# A helical minibinder against Autophagy-related protein 101

This site on Autophagy-related protein 101 from Saprolegniaceae asks a binder to handle two kinds of chemistry at once. Nonpolar side chains on the target's helices and strands need covering, while a neighbouring proline-rich loop presents polar backbone groups and a charged arginine. The binder is a 63-residue miniprotein that meets the site with two helices.

Target sequence: MMAYGGSNSTAAAGGATATVHELEELRVGVSELAECVACLLHTILFTRAPGPVRPAEAHCRFRPITYAYCPVADVTRKVDAAIVQFQRHMSRHSANGHRISIIFYETRVNKALFGFVQNEEKVVWEKWTMPIRVLVHPSANPDEYHMQLESQLRHGMLQIISTVQTDTQHIPLGIYDYELLVNDL

Starting binder sequence: DDDDNLDPDKVFDEIMADFARKYGEARALGSPEAIKAAVDDVMRKFKEHYARFLRVFERKLLQ

Backbone model:
């Protein structure tokens, strides 16, 4: 379980103070898209796992690169679903470019008038955005293309790890949850 | 650093064993405060464990 959530209320990203991170654009062909996106999404989700999850490592088939992840069926299912959703829409025009985002949020219960049940508010405290450019014709040289993918993934994972080590003051002490968003904003 | 030589599976198992004991005691008492304390403690310990795991992983990526 990545985080314990209350209600999945429909609040959009962003109290004014939510921390936002944007990754360098991932440039990837269709054949490697799922593995490369999964690598980076799982890395992000692992950095915010509250427990109790045994850390695991996975690897990409096209190059010997590994990433850390949470081996929880629900996490894998949600990541795979987001990738499938992205693939269904990747040939459509997107005004803001193609991306997958992760929001981390806590649910806040506001007191209603007269002591009755309150509305639940989704309070986003962190957002990661992964811009993706799908290559129509990757390099004619597969080895060079795969080396470039490895470089992008290594750089992306290092960016994620560096970021989470240096920016921790905003993380809630209580229970929080996450949501994956395809082509948001 | 010294964090790097811990067996992550052993550390995970130790955290889970400690949590199971504390949670079981808290449930037997029927104390919501004790249950919350046990959960908070295990979450803190996993946060520390994941931070150590990430530091070791980062070094592998930089090799």
């Amino acid at each position: 379980m990545m985080a314990y959530g209350g209600s999945n209320s429909t609040a959009a990203a962003g109290g004014a103070t939510a921390t936002v991170h944007e990754l360098e654009e991932l440039r990837v062909g269709v054949s490697e898209l799922a593995e490369c996106v999964a690598c980076l999404l799982h890395t992000i989700l692992f950095t915010r796992a509250p427990g109790p999850v045994r850390p695991a490592e996975a690897h990409c088939r096209f190059r010997p690169i590994t990433y850390a992840y949470c081996p929880v069926a629900d996490v894998t299912r949600k990541v795979d679903a987001a990738i499938v959703q992205f693939q269904r829409h990747m040939s459509r025009h997107s005004a803001n470019g193609h991306r997958i985002s992760i929001i981390f949020y806590e649910t806040r219960v506001n007191k209603a008038l007269f002591g009755f049940v309150q509305n639940e508010e989704k309070v986003v405290w962190e957002k990661w955005t992964m811009p993706i450019r799908v290559l129509v014709h990757p390099s004619a040289n597969p080895d060079e293309y795969h080396m470039q993918l490895e470089s992008q993934l290594r750089h992306g994972m290092l960016q994620i790890i560096s970021t989470v080590q240096t920016d921790t003051q905003h993380i809630p002490l209580g229970i929080y949850d996450y949501e994956l968003l395809v082509n948001d904003l | 650093d010294d964090d790097d030589n811990l067996d992550p599976d052993k550390v995970f198992d130790e955290i889970m064993a400690d949590f199971a004991r504390k949670y079981g005691e808290a449930r037997a008492l029927g104390s919501p405060e004790a249950i919350k304390a046990a959960v908070d403690d295990v979450m803190r310990k996993f946060k520390e464990h994941y931070a150590r795991f990430l530091r070791v992983f980062e070094r592998k990526l930089l090799q």

All structures and mutation effects here are inferred from computational predictions, not measured. Each variant is made from the baseline, the best design so far, and compared with it. Mutations always refer to the binder.

## Helix 2 across the target's loop and strands

The binder is changed by Tyr50His and Phe57Ile, and predicted binding improves. On helix 2, His50 keeps the tyrosine's hydrogen bond to the backbone of target Val53 and still lies against target Phe46, but gives up target Ala49, Gly51 and Pro55. Ile57 touches only target Tyr67, where phenylalanine also reaches Thr66, Met157 and Ile161. Binder Lys60 picks up target Thr66, yet the thinner packing overall does not explain the gain. Both mutations enter the baseline.

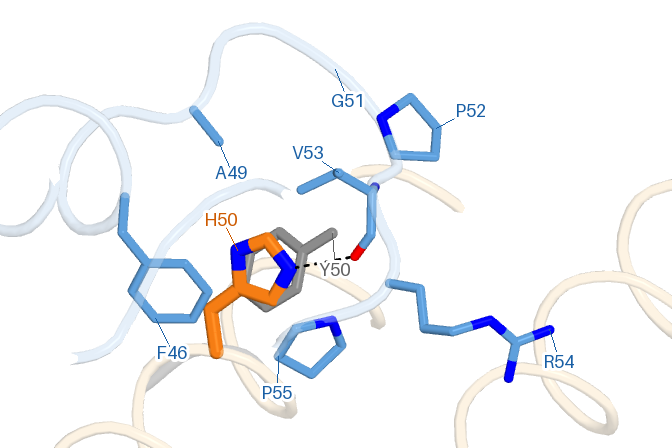
Tyr50His beside target Phe46, Val53 and Pro55, with the old side chain gray, the new one orange and target residues blue. The close-ups each come from a single predicted structure, whose polar contacts are dashed; the discussion ignores those that don't recur across predictions.

The Ile57Met and Glu58Lys variant is predicted to bind about as well as the baseline. Methionine extends beyond target Tyr67 to Glu57 and Thr66. Lys58 stays against target Ile161 and hydrogen bonds to Ser162 and Gln165, while binder Lys60 leaves target Thr66. The added contacts bring no net benefit, and the baseline stands.

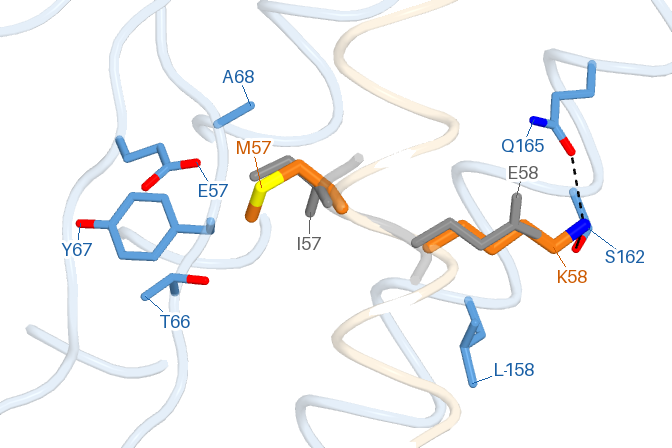
Ile57Met and Glu58Lys with target Glu57, Thr66, Tyr67, Ser162 and Gln165.

For Met43Lys with Phe53His, the computed verdict is weaker binding. Met43 covers Gly51 and Pro52 in the target loop, whereas lysine only grazes target Leu173. His53 retains target Phe46 and Pro55 and hydrogen bonds to Glu57, but loses Ala56 and Ala68. Both mutations put polar groups where nonpolar packing was, so either could account for the loss. Neither is kept.

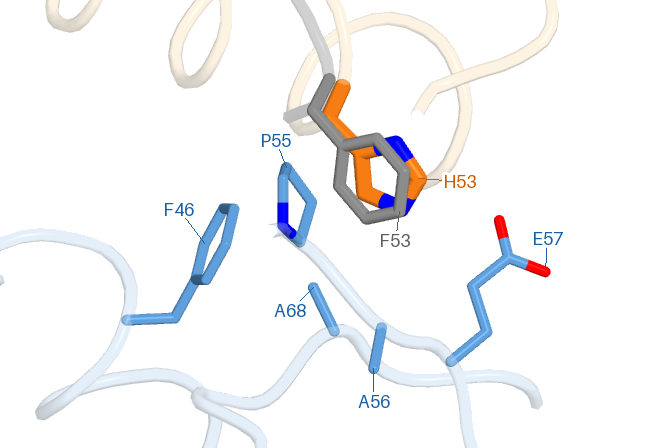
Phe53His among target Phe46, Pro55, Ala56, Glu57 and Ala68.

## The flanks and centre of the site

With Asp13Trp and Leu61Pro, the binder is expected to rank far below the baseline. It cannot be placed reliably on the target, so only the old contacts offer clues. Asp13 forms a salt bridge with target Arg54, which tryptophan cannot replace. Leu61 rests against target Arg154, Met157 and Leu158, with a backbone hydrogen bond to Arg154, and proline may distort this end of the helix. The pair is dropped.

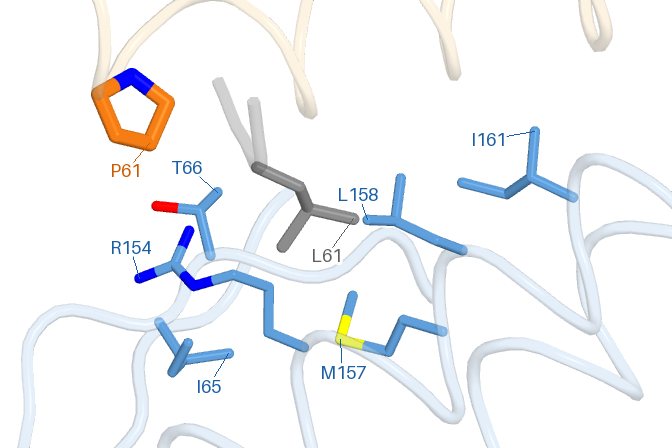
Leu61Pro, laid onto the earlier design's pose, near target Arg154, Met157 and Leu158.

The binder with His50Trp and Ile57Phe underperforms the baseline by a wide predicted margin. Trp50 keeps the backbone hydrogen bond to target Val53 and adds Ala49 and Cys70, while Phe57 regains target Thr66, Met157 and Ile161. Nearby, however, binder His49 loses target Pro55, and binder Phe53 loses target Ala56 and Ala68. The bulky indole may push its neighbours out of place, although this variant does not isolate it. The baseline is unchanged.

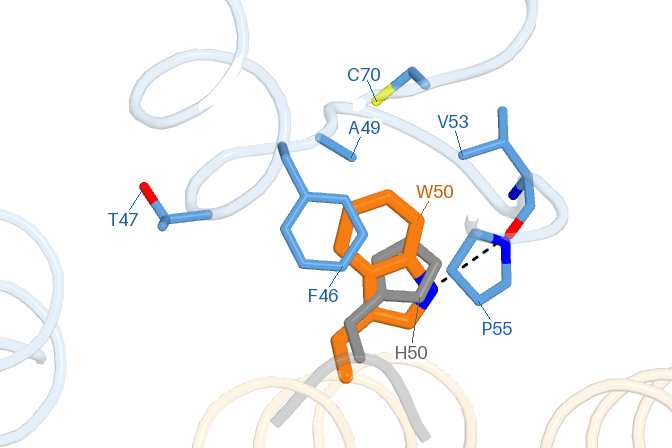
His50Trp with target Phe46, Ala49, Val53 and Cys70.

Introducing Phe12Asp and Ile57Thr impairs modelled binding. Phe12, on helix 1, lies over target Val53 and Arg54. Aspartate gains a salt bridge to that arginine but gives up the valine. Thr57 loses the packing against target Tyr67 and only brushes the surrounding residues. An extra charge pair apparently does not make up for the nonpolar contact lost at the two positions, and neither mutation is retained.

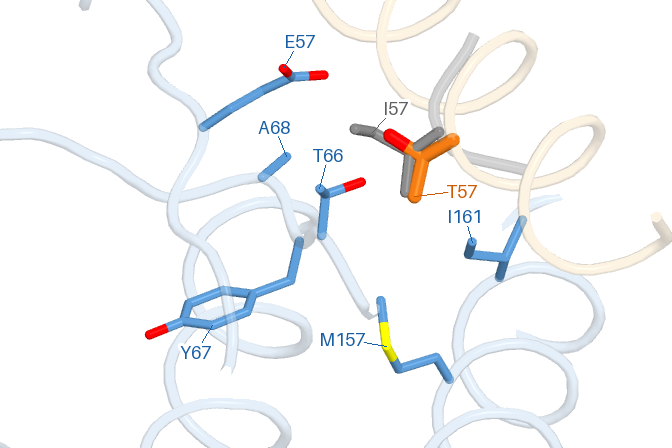
Ile57Thr facing target Thr66, Tyr67, Ala68, Met157 and Ile161.

The Asp13Glu and His49Met variant is computed to bind much as the baseline does. Glutamate preserves the salt bridge to target Arg54, and methionine takes over the histidine's contact with target Pro55, which binder Pro8 now also touches. Each new side chain seems to do the job of the old one, so the baseline stays.

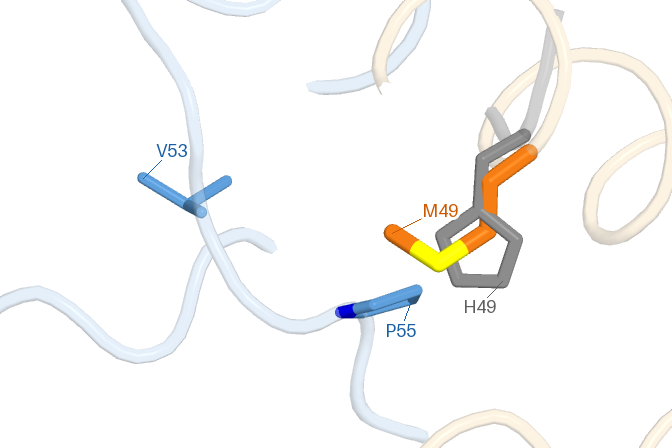
His49Met next to target Val53 and Pro55.

Leu54Phe with Leu62Phe is predicted to be strongly destabilizing for binding. Leu54 sits against target Phe46, Thr47 and Ile161, and the larger ring reaches Thr43 as well. Position 62 moves from target Leu158 to Arg154. The whole binder shifts, with its Lys60 leaving target Thr66 and its Leu61 leaving target Leu158. This suggests that at least one ring is too large for the original fit, and both are set aside.

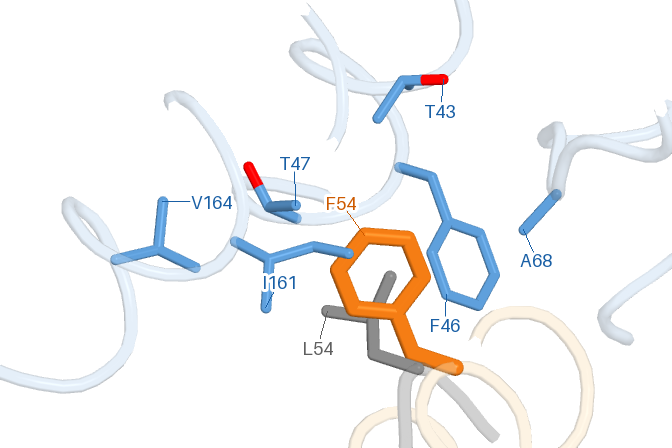
Leu54Phe against target Thr43, Phe46, Thr47 and Ile161.

## Around the target's loop prolines

With Asp9Asn and Phe12Tyr, the binder is expected to rank alongside the baseline. Asn9 replaces a salt bridge to target Arg54 with a hydrogen bond, and Tyr12 covers target Val53 and Arg54 as phenylalanine does. Losing one charge may be tolerable because binder Asp13 still pairs with the arginine. Neither mutation is carried forward.

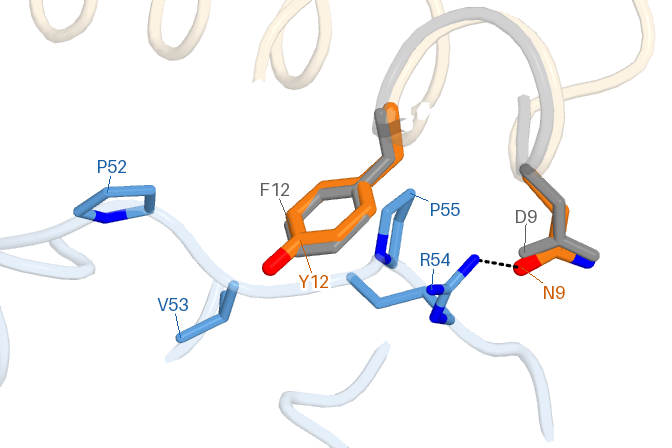
Phe12Tyr and Asp9Asn along target Pro52, Val53, Arg54 and Pro55.

The binder with Asp4Ala and His49Leu is predicted to outbind the baseline. Position 4 lies in a binder loop and has no lasting target contact in either form. Leu49 meets target Pro55, as histidine does, and binder Pro8 joins it there. Leucine plausibly suits the nonpolar proline ring, but the earlier Met49 variant makes the same contacts without a gain. Leucine's shape or the removal of charge at position 4 could therefore matter. Both mutations join the baseline.

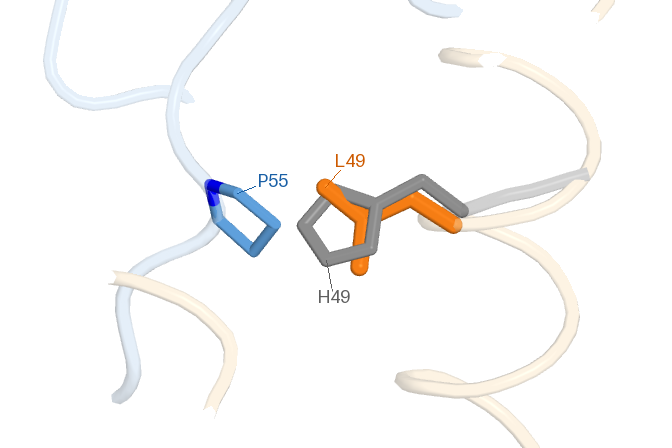
His49Leu beside target Pro55.

Changing the binder by Met16Ile and Glu48Asp has no net effect on computed binding. Met16 only skims target Pro52, and isoleucine makes no persistent contact. Neither acid at position 48 engages the target. Little is at stake at the interface, and the baseline holds.

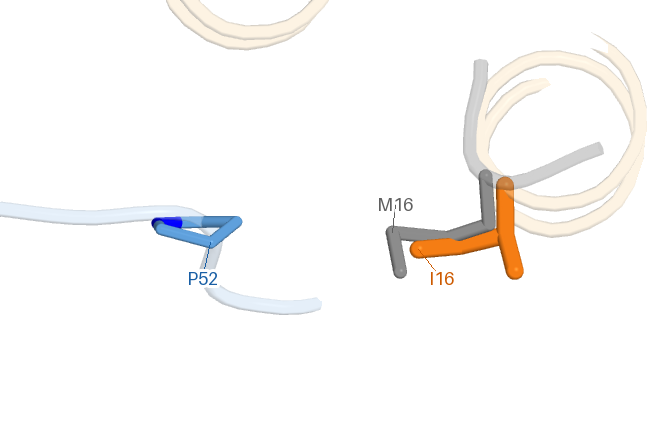
Met16Ile near target Pro52.

The Phe46His and Arg55Asn variant is modelled to bind about as well as the baseline. Binder His46 keeps the contact with target Pro52 and adds hydrogen bonds to the backbone of Ala49, Gly51 and Val53. Asn55 turns a glancing contact with target Gln165 into a hydrogen bond, and binder Phe12 and Met16 settle against target Pro52. The new bonds may only repay the cost of stripping water from the polar groups. The pair is not adopted.

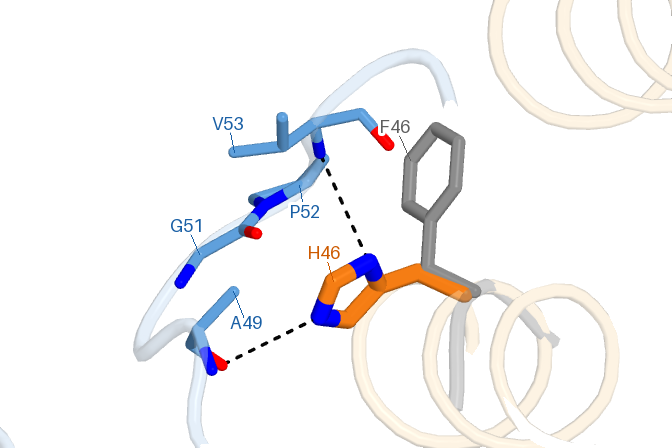
Binder Phe46His with target Ala49, Gly51, Pro52 and Val53.

## Helix 2 against the target's helices

For Leu54Phe with Glu58His, the predicted verdict is weaker binding. Phe54 keeps target Phe46 and Thr47 and extends to Thr43 and Ile161. His58 remains on target Ile161 but loses the glutamate's hydrogen bond to Gln165, and binder Pro8 leaves target Pro55. Crowding at position 54 would fit both Phe54 variants, though the lost hydrogen bond may contribute here. The baseline remains.

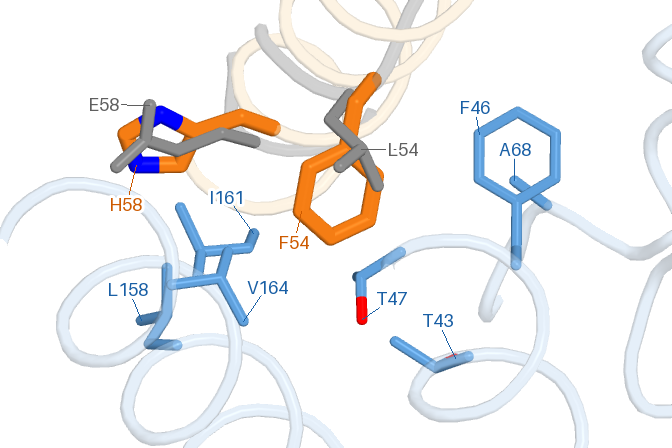
Leu54Phe and Glu58His with target Thr43, Phe46, Thr47 and Ile161.

With Leu54Trp and Glu58Leu, the binder is expected to fall far below the baseline. Tryptophan touches the same target residues as Phe54, and binder Pro8 again loses target Pro55. Leu58 cannot hydrogen bond to target Gln165 and makes only faint contact with Leu158 and Ile161. Every variant with an aromatic residue at position 54 fares worse, which suggests limited room, although each carries a second mutation. This pair is also dropped.

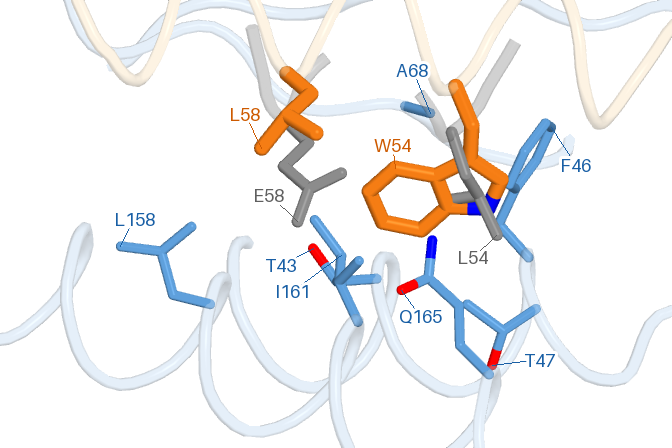
Leu54Trp and Glu58Leu among target Thr43, Phe46, Thr47, Ile161 and Gln165.

The binder with His50Asn and Glu58Lys matches the baseline in predicted binding. Asn50 keeps target Phe46 but loses Val53, including the backbone hydrogen bond, and Pro55. Lys58 preserves the packing against target Ile161 and the bond to Gln165 despite its reversed charge, while binder Leu54 gains target Ile161. The bond to Val53 thus appears dispensable in this setting. Neither mutation is kept.

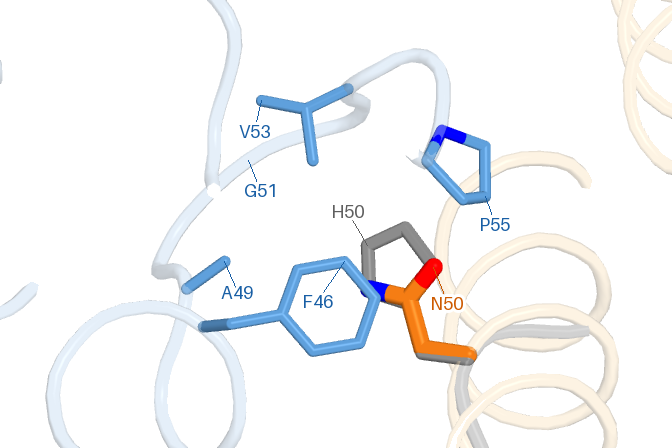
His50Asn near target Phe46, Val53 and Pro55.

The binder is changed by His50Arg and Ile57Phe, and predicted binding is enhanced. Arg50 exchanges the bond to target Val53 for hydrogen bonds to the backbone of target Phe46, Thr47 and Ala49. Its flexible chain and multiple donors plausibly suit the carbonyls where that helix ends. Phe57 spreads from target Tyr67 onto Glu57, Thr66, Met157 and Ile161. Binder Phe12 and Phe46 gain loop contacts, while binder Phe53 loses target Ala68 and Lys60 loses target Thr66. Since Ile57Phe also appears in the poorly ranked Trp50 variant, the outcome probably depends on its partner at position 50. Both mutations are kept.

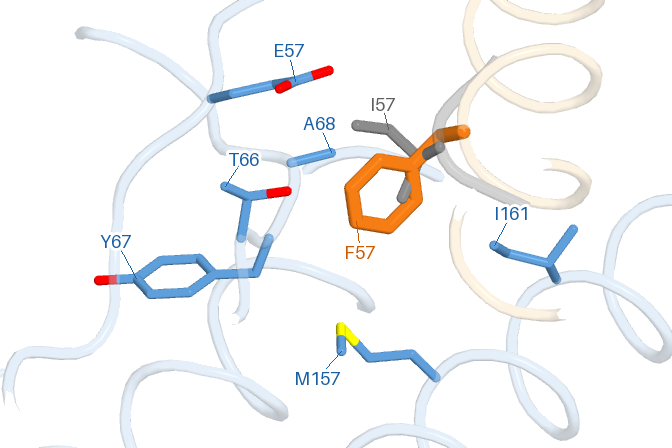
Ile57Phe against target Glu57, Thr66, Tyr67, Met157 and Ile161.

## The whole interface

The best design carries Asp4Ala, His49Leu and Tyr50Arg relative to the start, with position 57 back at phenylalanine. It is predicted to bind far better than the starting binder, and its interface is modelled with confidence.

Final binder sequence: DDDANLDPDKVFDEIMADFARKYGEARALGSPEAIKAAVDDVMRKFKELRARFLRVFERKLLQ

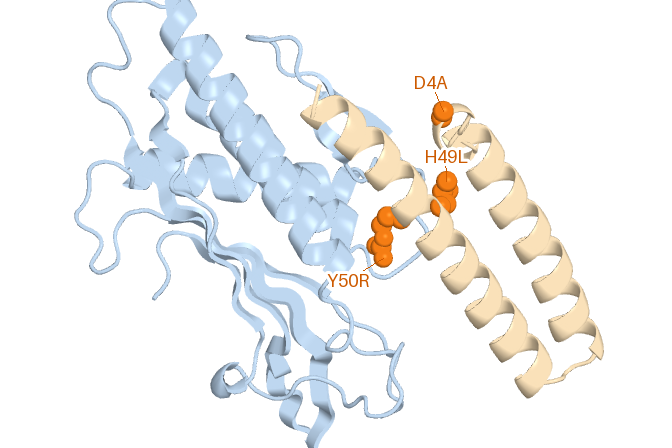
The final complex, with the target pale blue, the binder pale orange and side chains that differ from the start as orange spheres.

The predictions favor a largely nonpolar face on binder helix 2. Leu49 covers target Pro55, Phe53 spans target Phe46 and Pro55, and Leu54 fits against target Phe46, Thr47 and Ile161. Phe57 bridges the target's strand and helix, although isoleucine also serves alongside His50, and Leu61 and Leu62 cover target Leu158. On helix 1, an aromatic residue at position 12 lies over the target loop.

Polar residues are favored where they have specific partners: Arg50, in combination with Phe57, donating to the target backbone, acids at positions 9 and 13 facing target Arg54 (asparagine is tolerated at 9), and a long polar side chain at 58 reaching target Gln165. Judging from paired mutations, the changes to avoid are aromatic rings at 54, tryptophan at 50, tryptophan at 13 together with proline at 61, and polar replacements that give up packing at 12, 43, 53 or 57.